# Nanobody design against an Aspergillus inhibitor I9 domain-containing protein

Target, possibly a single domain of the protein: MTSSVSIRFKSLEAFEKNNDAVMKIIREIGGTDKFVATKSFPPAYSHWALSQEAIDKLKALDGVVVQVSAEDDEDLPV

Starting nanobody (VHH): QVQLQESGGGLVQAGGSLRLSCKASGITVRYSLTTWYRQAPGKERELVALITNGGDPNTVDSVKGRFTISRDNVQNTVYLEMNNLKPEDTAVYYCNANDFRTLLSYWGQGTQVTVSS

Residues are numbered sequentially along each chain, not by an antibody scheme. All structures were computed, and every outcome reflects a prediction about the interface rather than a measurement.

The site on the target combined a helical face (including F15, E16, D20, M23, I26 and R27), strand residues (F35, A37, T38, Y45) and loops (T32, K39 to F41, P43). At the start, the nanobody's CDR1 and framework L47 met target F15, CDR2 lay along A37 to P43, and CDR3 covered the region around M23, R27 and F35.

Each round mutated the template, meaning the best design so far, and was compared with it. Mutations always refer to the nanobody.

## Round 1: T52→F / N58→D

T52→F / N58→D, both in CDR2, gave a predicted gain and became the template. T52 had rested on target A37, whereas the larger F52 lay against T38, K39 and P43. Position 58 stayed on target F41.

The pose shifted, adding a salt bridge from binder D56 to target K39, packing of binder Y37 on E16, and a backbone hydrogen bond between binder R101 and T32. An aromatic ring plausibly suited the proline and the lysine's aliphatic stem, but neither mutation could be credited alone.

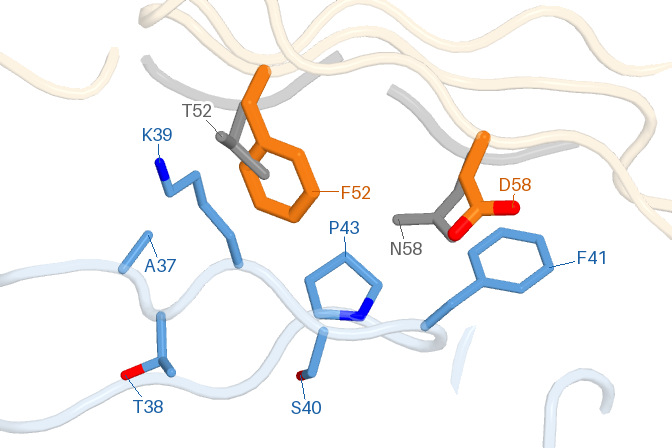
T52→F / N58→D beside target A37 to P43, with old side chains gray, new ones orange and target residues blue. These views use one predicted model apiece and draw its polar contacts as dashes; some don't hold up in repeat predictions, and the text doesn't count them.

## Round 2: R101→N

R101→N in CDR3 ranked far worse, and no reliable pose emerged. R101 had been linked to target T32 by a backbone hydrogen bond, which does not readily explain such sensitivity to the side chain.

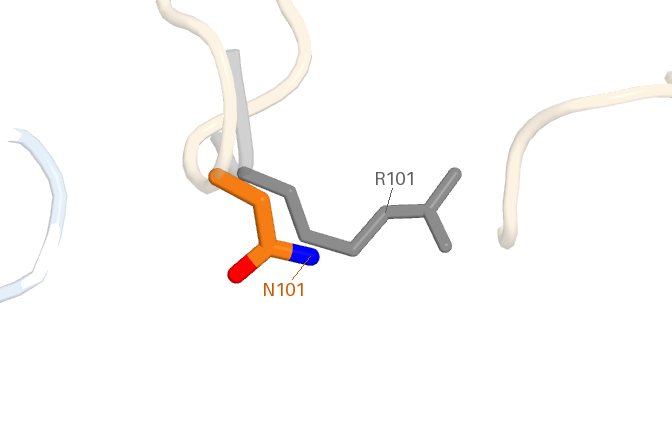
R101→N, with no target residue near enough to draw.

## Round 3: T102→E / L103→E

With T102→E / L103→E, computed binding fell sharply and the nanobody could not be placed with confidence. T102 had only grazed target R27 and T32, but L103 had packed against I26, R27, T32 and F35. Putting a carboxylate on that largely hydrophobic patch was probably costly, even with R27 nearby.

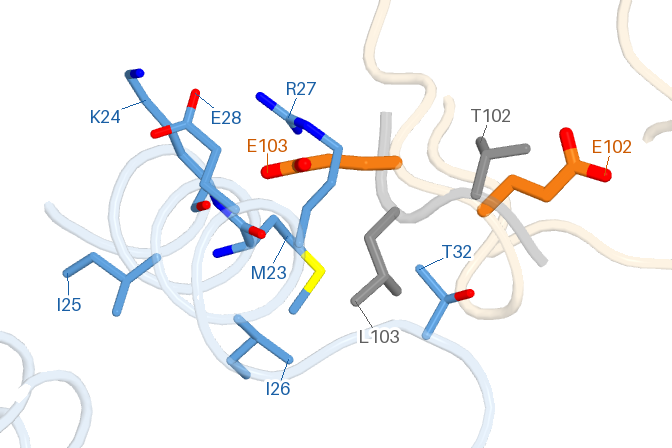
T102→E / L103→E overlaid on the template pose, near target M23 to E28 and T32.

## Round 4: N96→L / L104→W

N96→L / L104→W brought a large predicted loss, leaving the binding mode uncertain. In CDR3, N96 had sat at the fringe of target D20 and L104 against R27. Leucine may have been a poor neighbour for the aspartate, or tryptophan may have fitted badly.

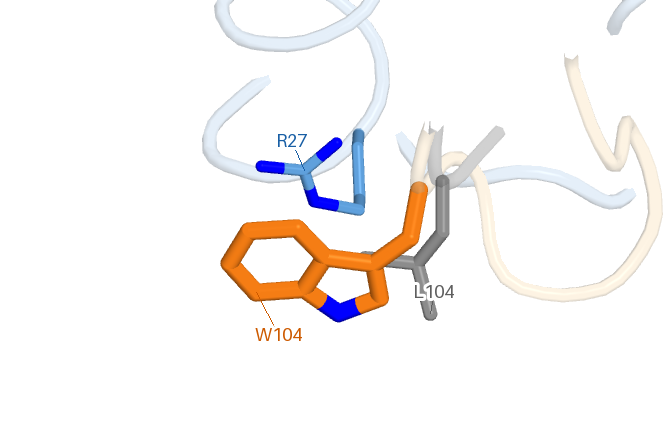
L104→W overlaid on the template pose, beside target R27.

## Round 5: L33→P / F100→L

L33→P / F100→L was predicted to be highly damaging, with no dependable pose. L33 in CDR1 had lightly touched target F15, P43 and Y45, while F100 in CDR3 had covered F35, A37 and Y45. Proline could have distorted the backbone, and leucine offered less surface, but this round could not separate the two.

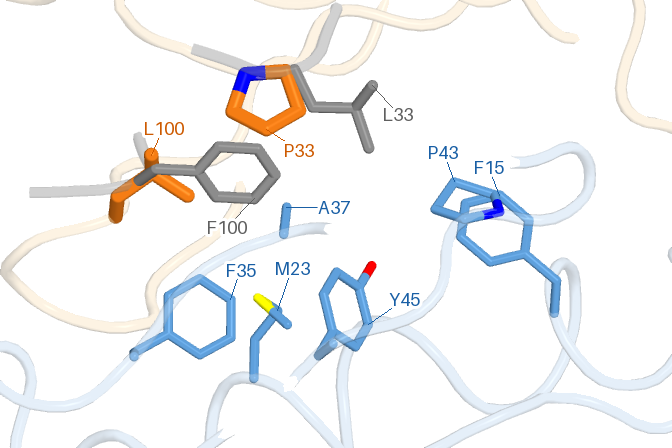
L33→P / F100→L overlaid on the template pose, among target F15, M23, F35, A37, P43 and Y45.

## Round 6: T59→S / T102→G

For T59→S / T102→G, predicted affinity was much lower and the placement unresolved. Both threonines had been peripheral, T59 by target F41 and T102 by R27 and T32. Such faint contacts explained little, though glycine may have loosened CDR3.

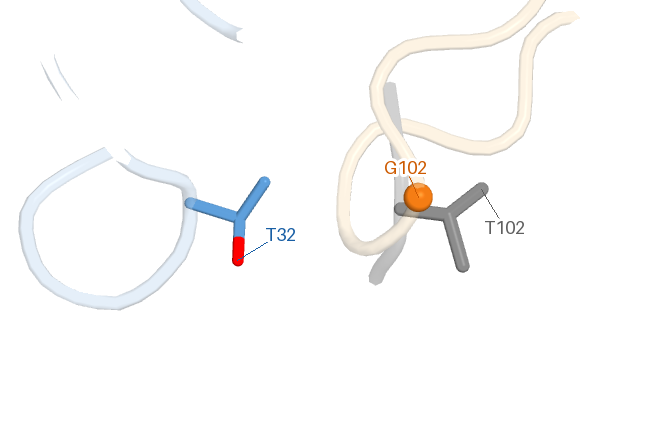
T102→G overlaid on the template pose, near target T32.

## Round 7: L33→T / D56→Q

L33→T / D56→Q ranked far below the template and yielded no trustworthy complex. Neutral glutamine could not reproduce the salt bridge from D56 to target K39, a plausible cost. Threonine also put a smaller, more polar group beside target F15, P43 and Y45.

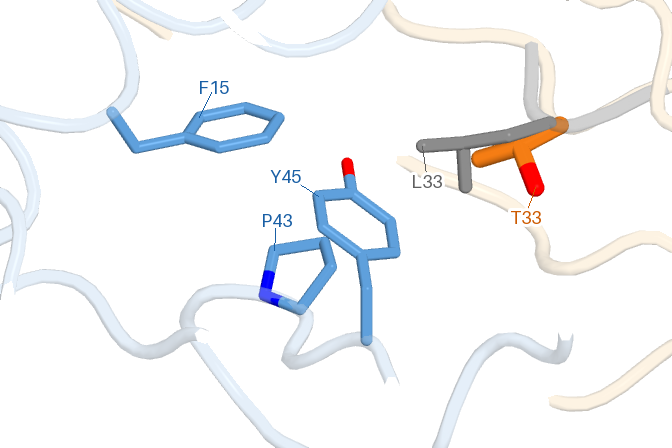
L33→T overlaid on the template pose, near target F15, P43 and Y45.

## Round 8: D58→T / S105→L

D58→T / S105→L sent computed binding steeply down, without a settled pose. D58 had leaned on target F41, and S105 in CDR3 had hydrogen-bonded to D20. Leucine has no hydroxyl to offer that carboxylate, which may account for part of the result.

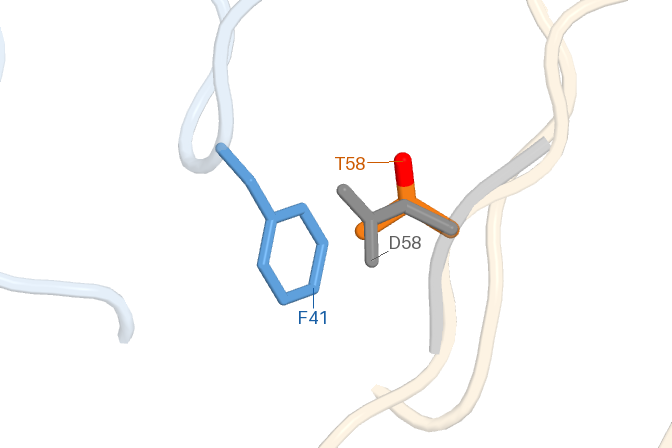
D58→T overlaid on the template pose, beside target F41.

## Round 9: T59→F

T59→F alone caused a large predicted loss, and the model found no convincing arrangement. T59 had merely brushed target F41, so the contacts gave no clear cause. Offering F41 an aromatic neighbour here evidently did not help.

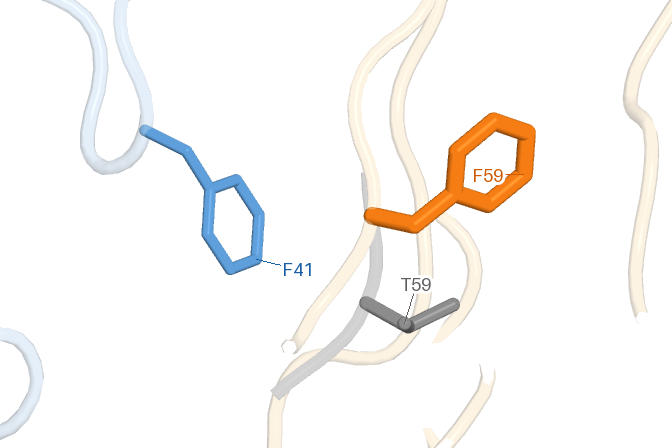
T59→F beside target F41.

## Round 10: L33→D / R101→K

L33→D / R101→K ranked much worse, with the pose left in doubt. Aspartate brought a charge toward the nonpolar surfaces of target F15, P43 and Y45, which was probably unfavourable. Lysine kept the charge of R101 near target T32, but its own effect was unknown.

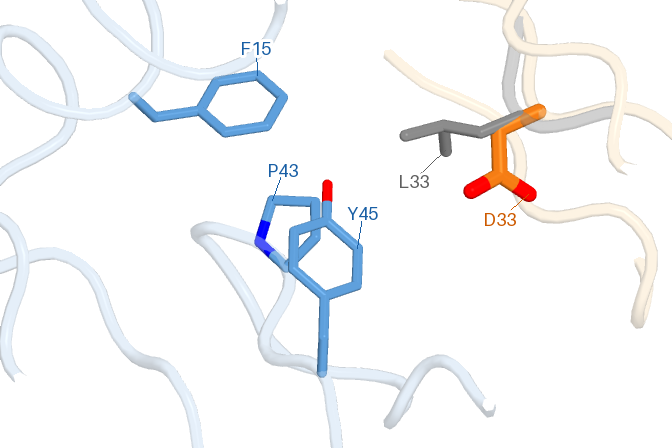
L33→D overlaid on the template pose, near target F15, P43 and Y45.

## Round 11: D56→Y / F100→Q

D56→Y / F100→Q was predicted to be severely damaging and gave no credible placement. The pair removed the charge facing target K39 and put a polar amide where F100 had met F35, A37 and Y45. Either change could have been responsible.

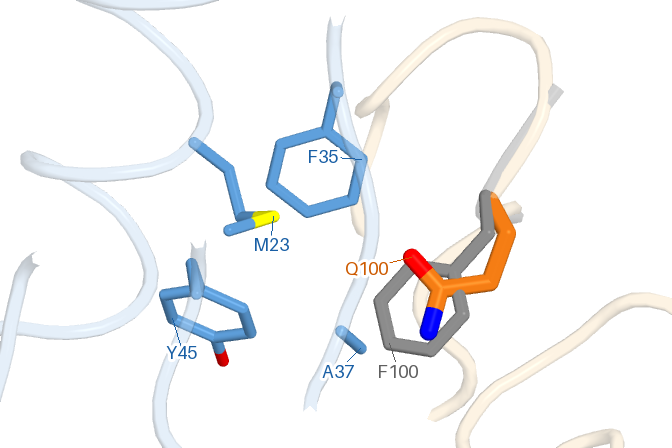
F100→Q overlaid on the template pose, among target M23, F35, A37 and Y45.

## Round 12: F52→T / L104→R

After F52→T / L104→R, predicted affinity was far lower and the docking unreliable. Returning to threonine gave up the ring that had lain on target T38, K39 and P43. Arginine at 104 may also have been repelled by target R27.

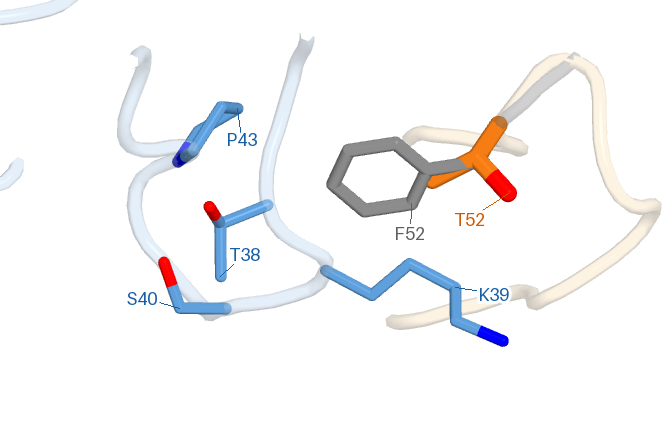
F52→T overlaid on the template pose, near target T38, K39, S40 and P43.

## Round 13: F100→L

F100→L on its own ranked better and was carried forward. Phenylalanine had reached target F35, A37 and Y45, while leucine packed only on A37. The contacts did not explain the improvement, although a smaller hydrophobic group may have sat more comfortably. The result also pointed to L33→P as the likely problem in round 5.

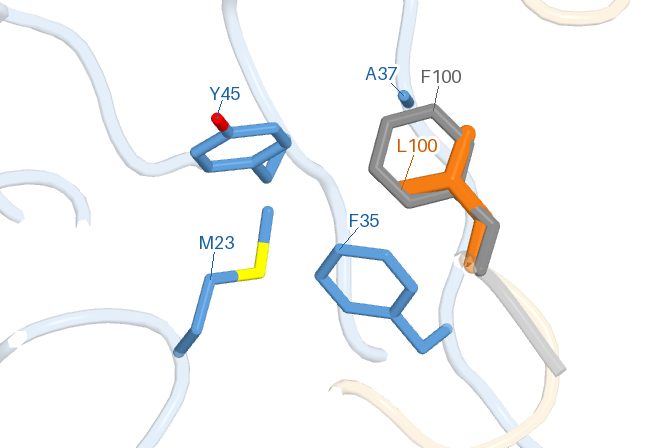
F100→L among target M23, F35, A37 and Y45.

## Round 14: R101→H / L104→V

R101→H / L104→V produced a large predicted loss. H101 retained the backbone hydrogen bond to target T32, but V104 scarcely reached R27, where leucine had packed. Valine may have been too short, though the histidine could also have contributed.

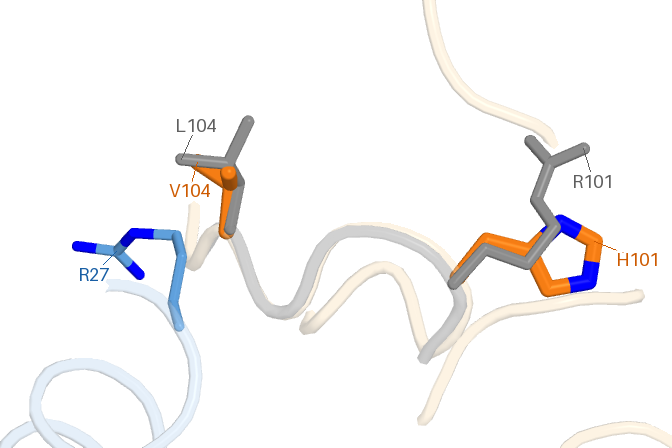
R101→H / L104→V with target R27.

## Round 15: D58→N / L100→M

With D58→N / L100→M, computed binding dropped heavily and no pose was well supported. Position 58, on target F41, lost its charge, and position 100, on A37, became longer and more flexible. Asparagine had also packed on F41 in the starting design, so the contacts offered little explanation.

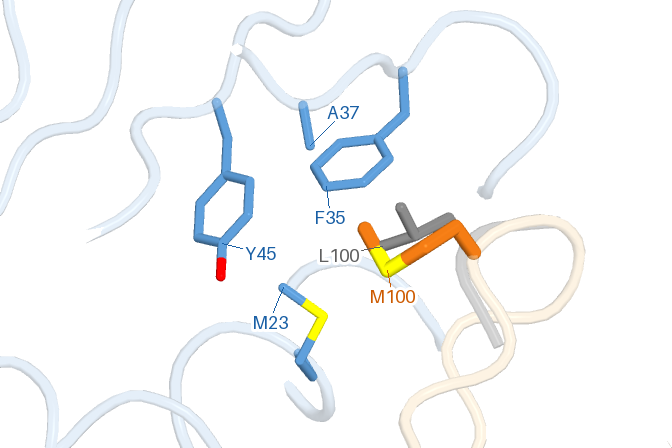
L100→M among target M23, F35, A37 and Y45.

## Round 16: N98→I / L104→Y

N98→I / L104→Y was predicted to be advantageous and became the template. These CDR3 positions kept their partners, 98 on target M23 and 104 on R27, while binder L103 stopped packing on R27. Isoleucine probably matched the nonpolar methionine better than an amide did, and tyrosine can lie flat against arginine. Their separate contributions were not tested.

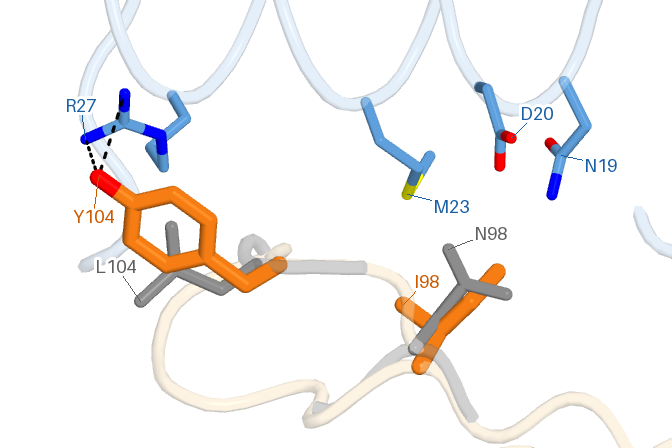
N98→I / L104→Y near target N19, D20, M23 and R27.

## Round 17: T102→E / L103→W

T102→E / L103→W ranked far worse, and the complex was poorly defined. L103 had nestled among target M23, I26, T32 and F35, where tryptophan may have been too bulky. T102→E, at the edge of R27 and T32, was shared with round 3 and could have hurt both variants.

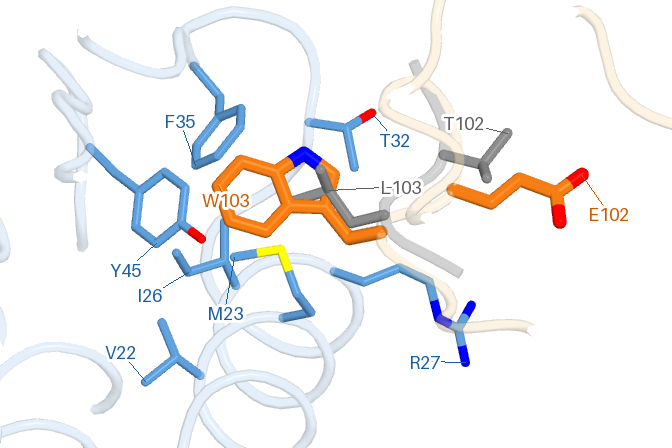
T102→E / L103→W overlaid on the template pose, near target V22, M23, I26, R27, T32, F35 and Y45.

## Round 18: D58→E / L103→Y

For D58→E / L103→Y, predicted affinity was much lower. E58 still lay on target F41. Y103 kept I26 and F35 and gained packing and a backbone hydrogen bond with R27, but gave up M23 and T32. The hydrogen bond between binder R101 and target T32 also disappeared. The larger ring may have displaced CDR3, although E58 could not be excluded as a cause.

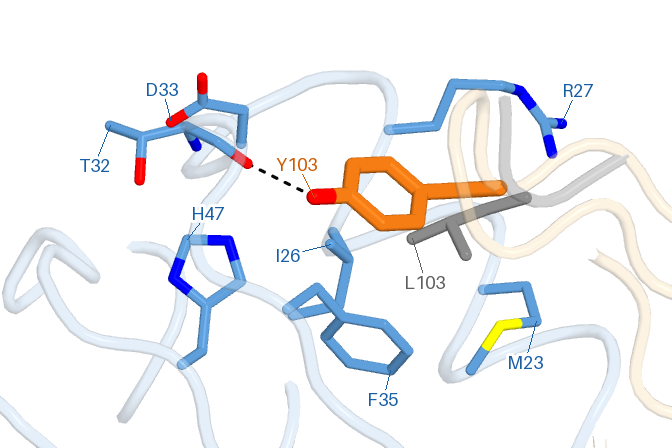
L103→Y among target M23, I26, R27, T32, D33, F35 and H47.

## Round 19: L33→F / I98→D

L33→F / I98→D led to a large predicted loss, with no secure pose. L33 had packed on target P43, where phenylalanine may have been crowded. Aspartate replaced a hydrophobic partner for target M23 with a charge close to D20, probably a poor match for both.

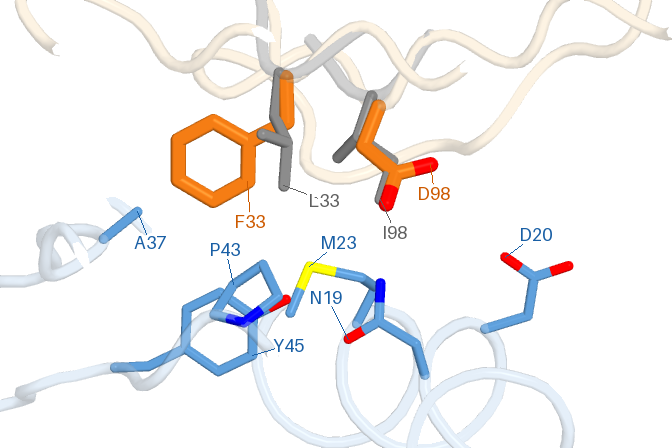
L33→F / I98→D overlaid on the template pose, near target N19, D20, M23, A37, P43 and Y45.

## The best design

The best design came from round 16 and carried T52→F / N58→D / N98→I / F100→L / L104→Y. It ranked far better than the start, with a moderately confident predicted interface.

Final sequence: QVQLQESGGGLVQAGGSLRLSCKASGITVRYSLTTWYRQAPGKERELVALIFNGGDPDTVDSVKGRFTISRDNVQNTVYLEMNNLKPEDTAVYYCNAIDLRTLYSYWGQGTQVTVSS

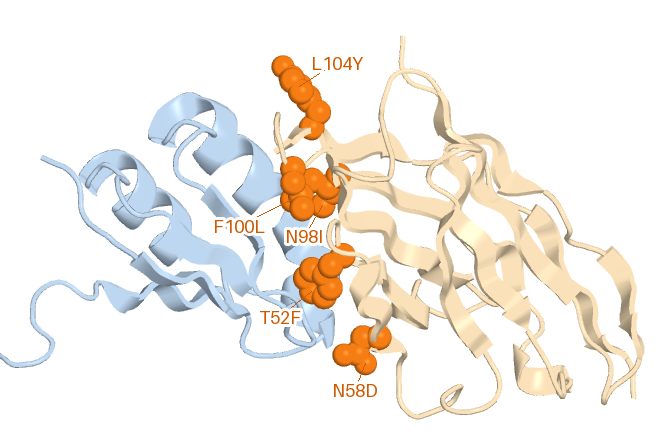
The final complex, with the target pale blue, the nanobody pale orange and side chains that differ from the start as orange spheres.

## What the target wants from a binder

In CDR3, the predictions favoured medium-sized aliphatic side chains: I98 on target M23, L100 on A37, and L103 among M23, I26, T32 and F35. Polar and aromatic residues completed this patch, with binder R101 at target T32, Y104 on R27 and S105 hydrogen-bonded to D20.

In CDR2, they favoured an aromatic F52 over target T38, K39 and P43, an acidic D56 opposite K39, and D58 on F41. Binder L33 and L50 supported target P43, L47, L50 and V60 surrounded F41, and Y37 and L47 met E16.

The predictions argued against charges on the hydrophobic patches, large rings at binder 103, replacing L33, and losing the partners of target K39 and D20. Those lessons came from paired mutations and remain inferences. Only three effects were isolated: F100→L gave a predicted gain, while R101→N and T59→F gave large predicted losses, so even lightly contacting positions deserve care.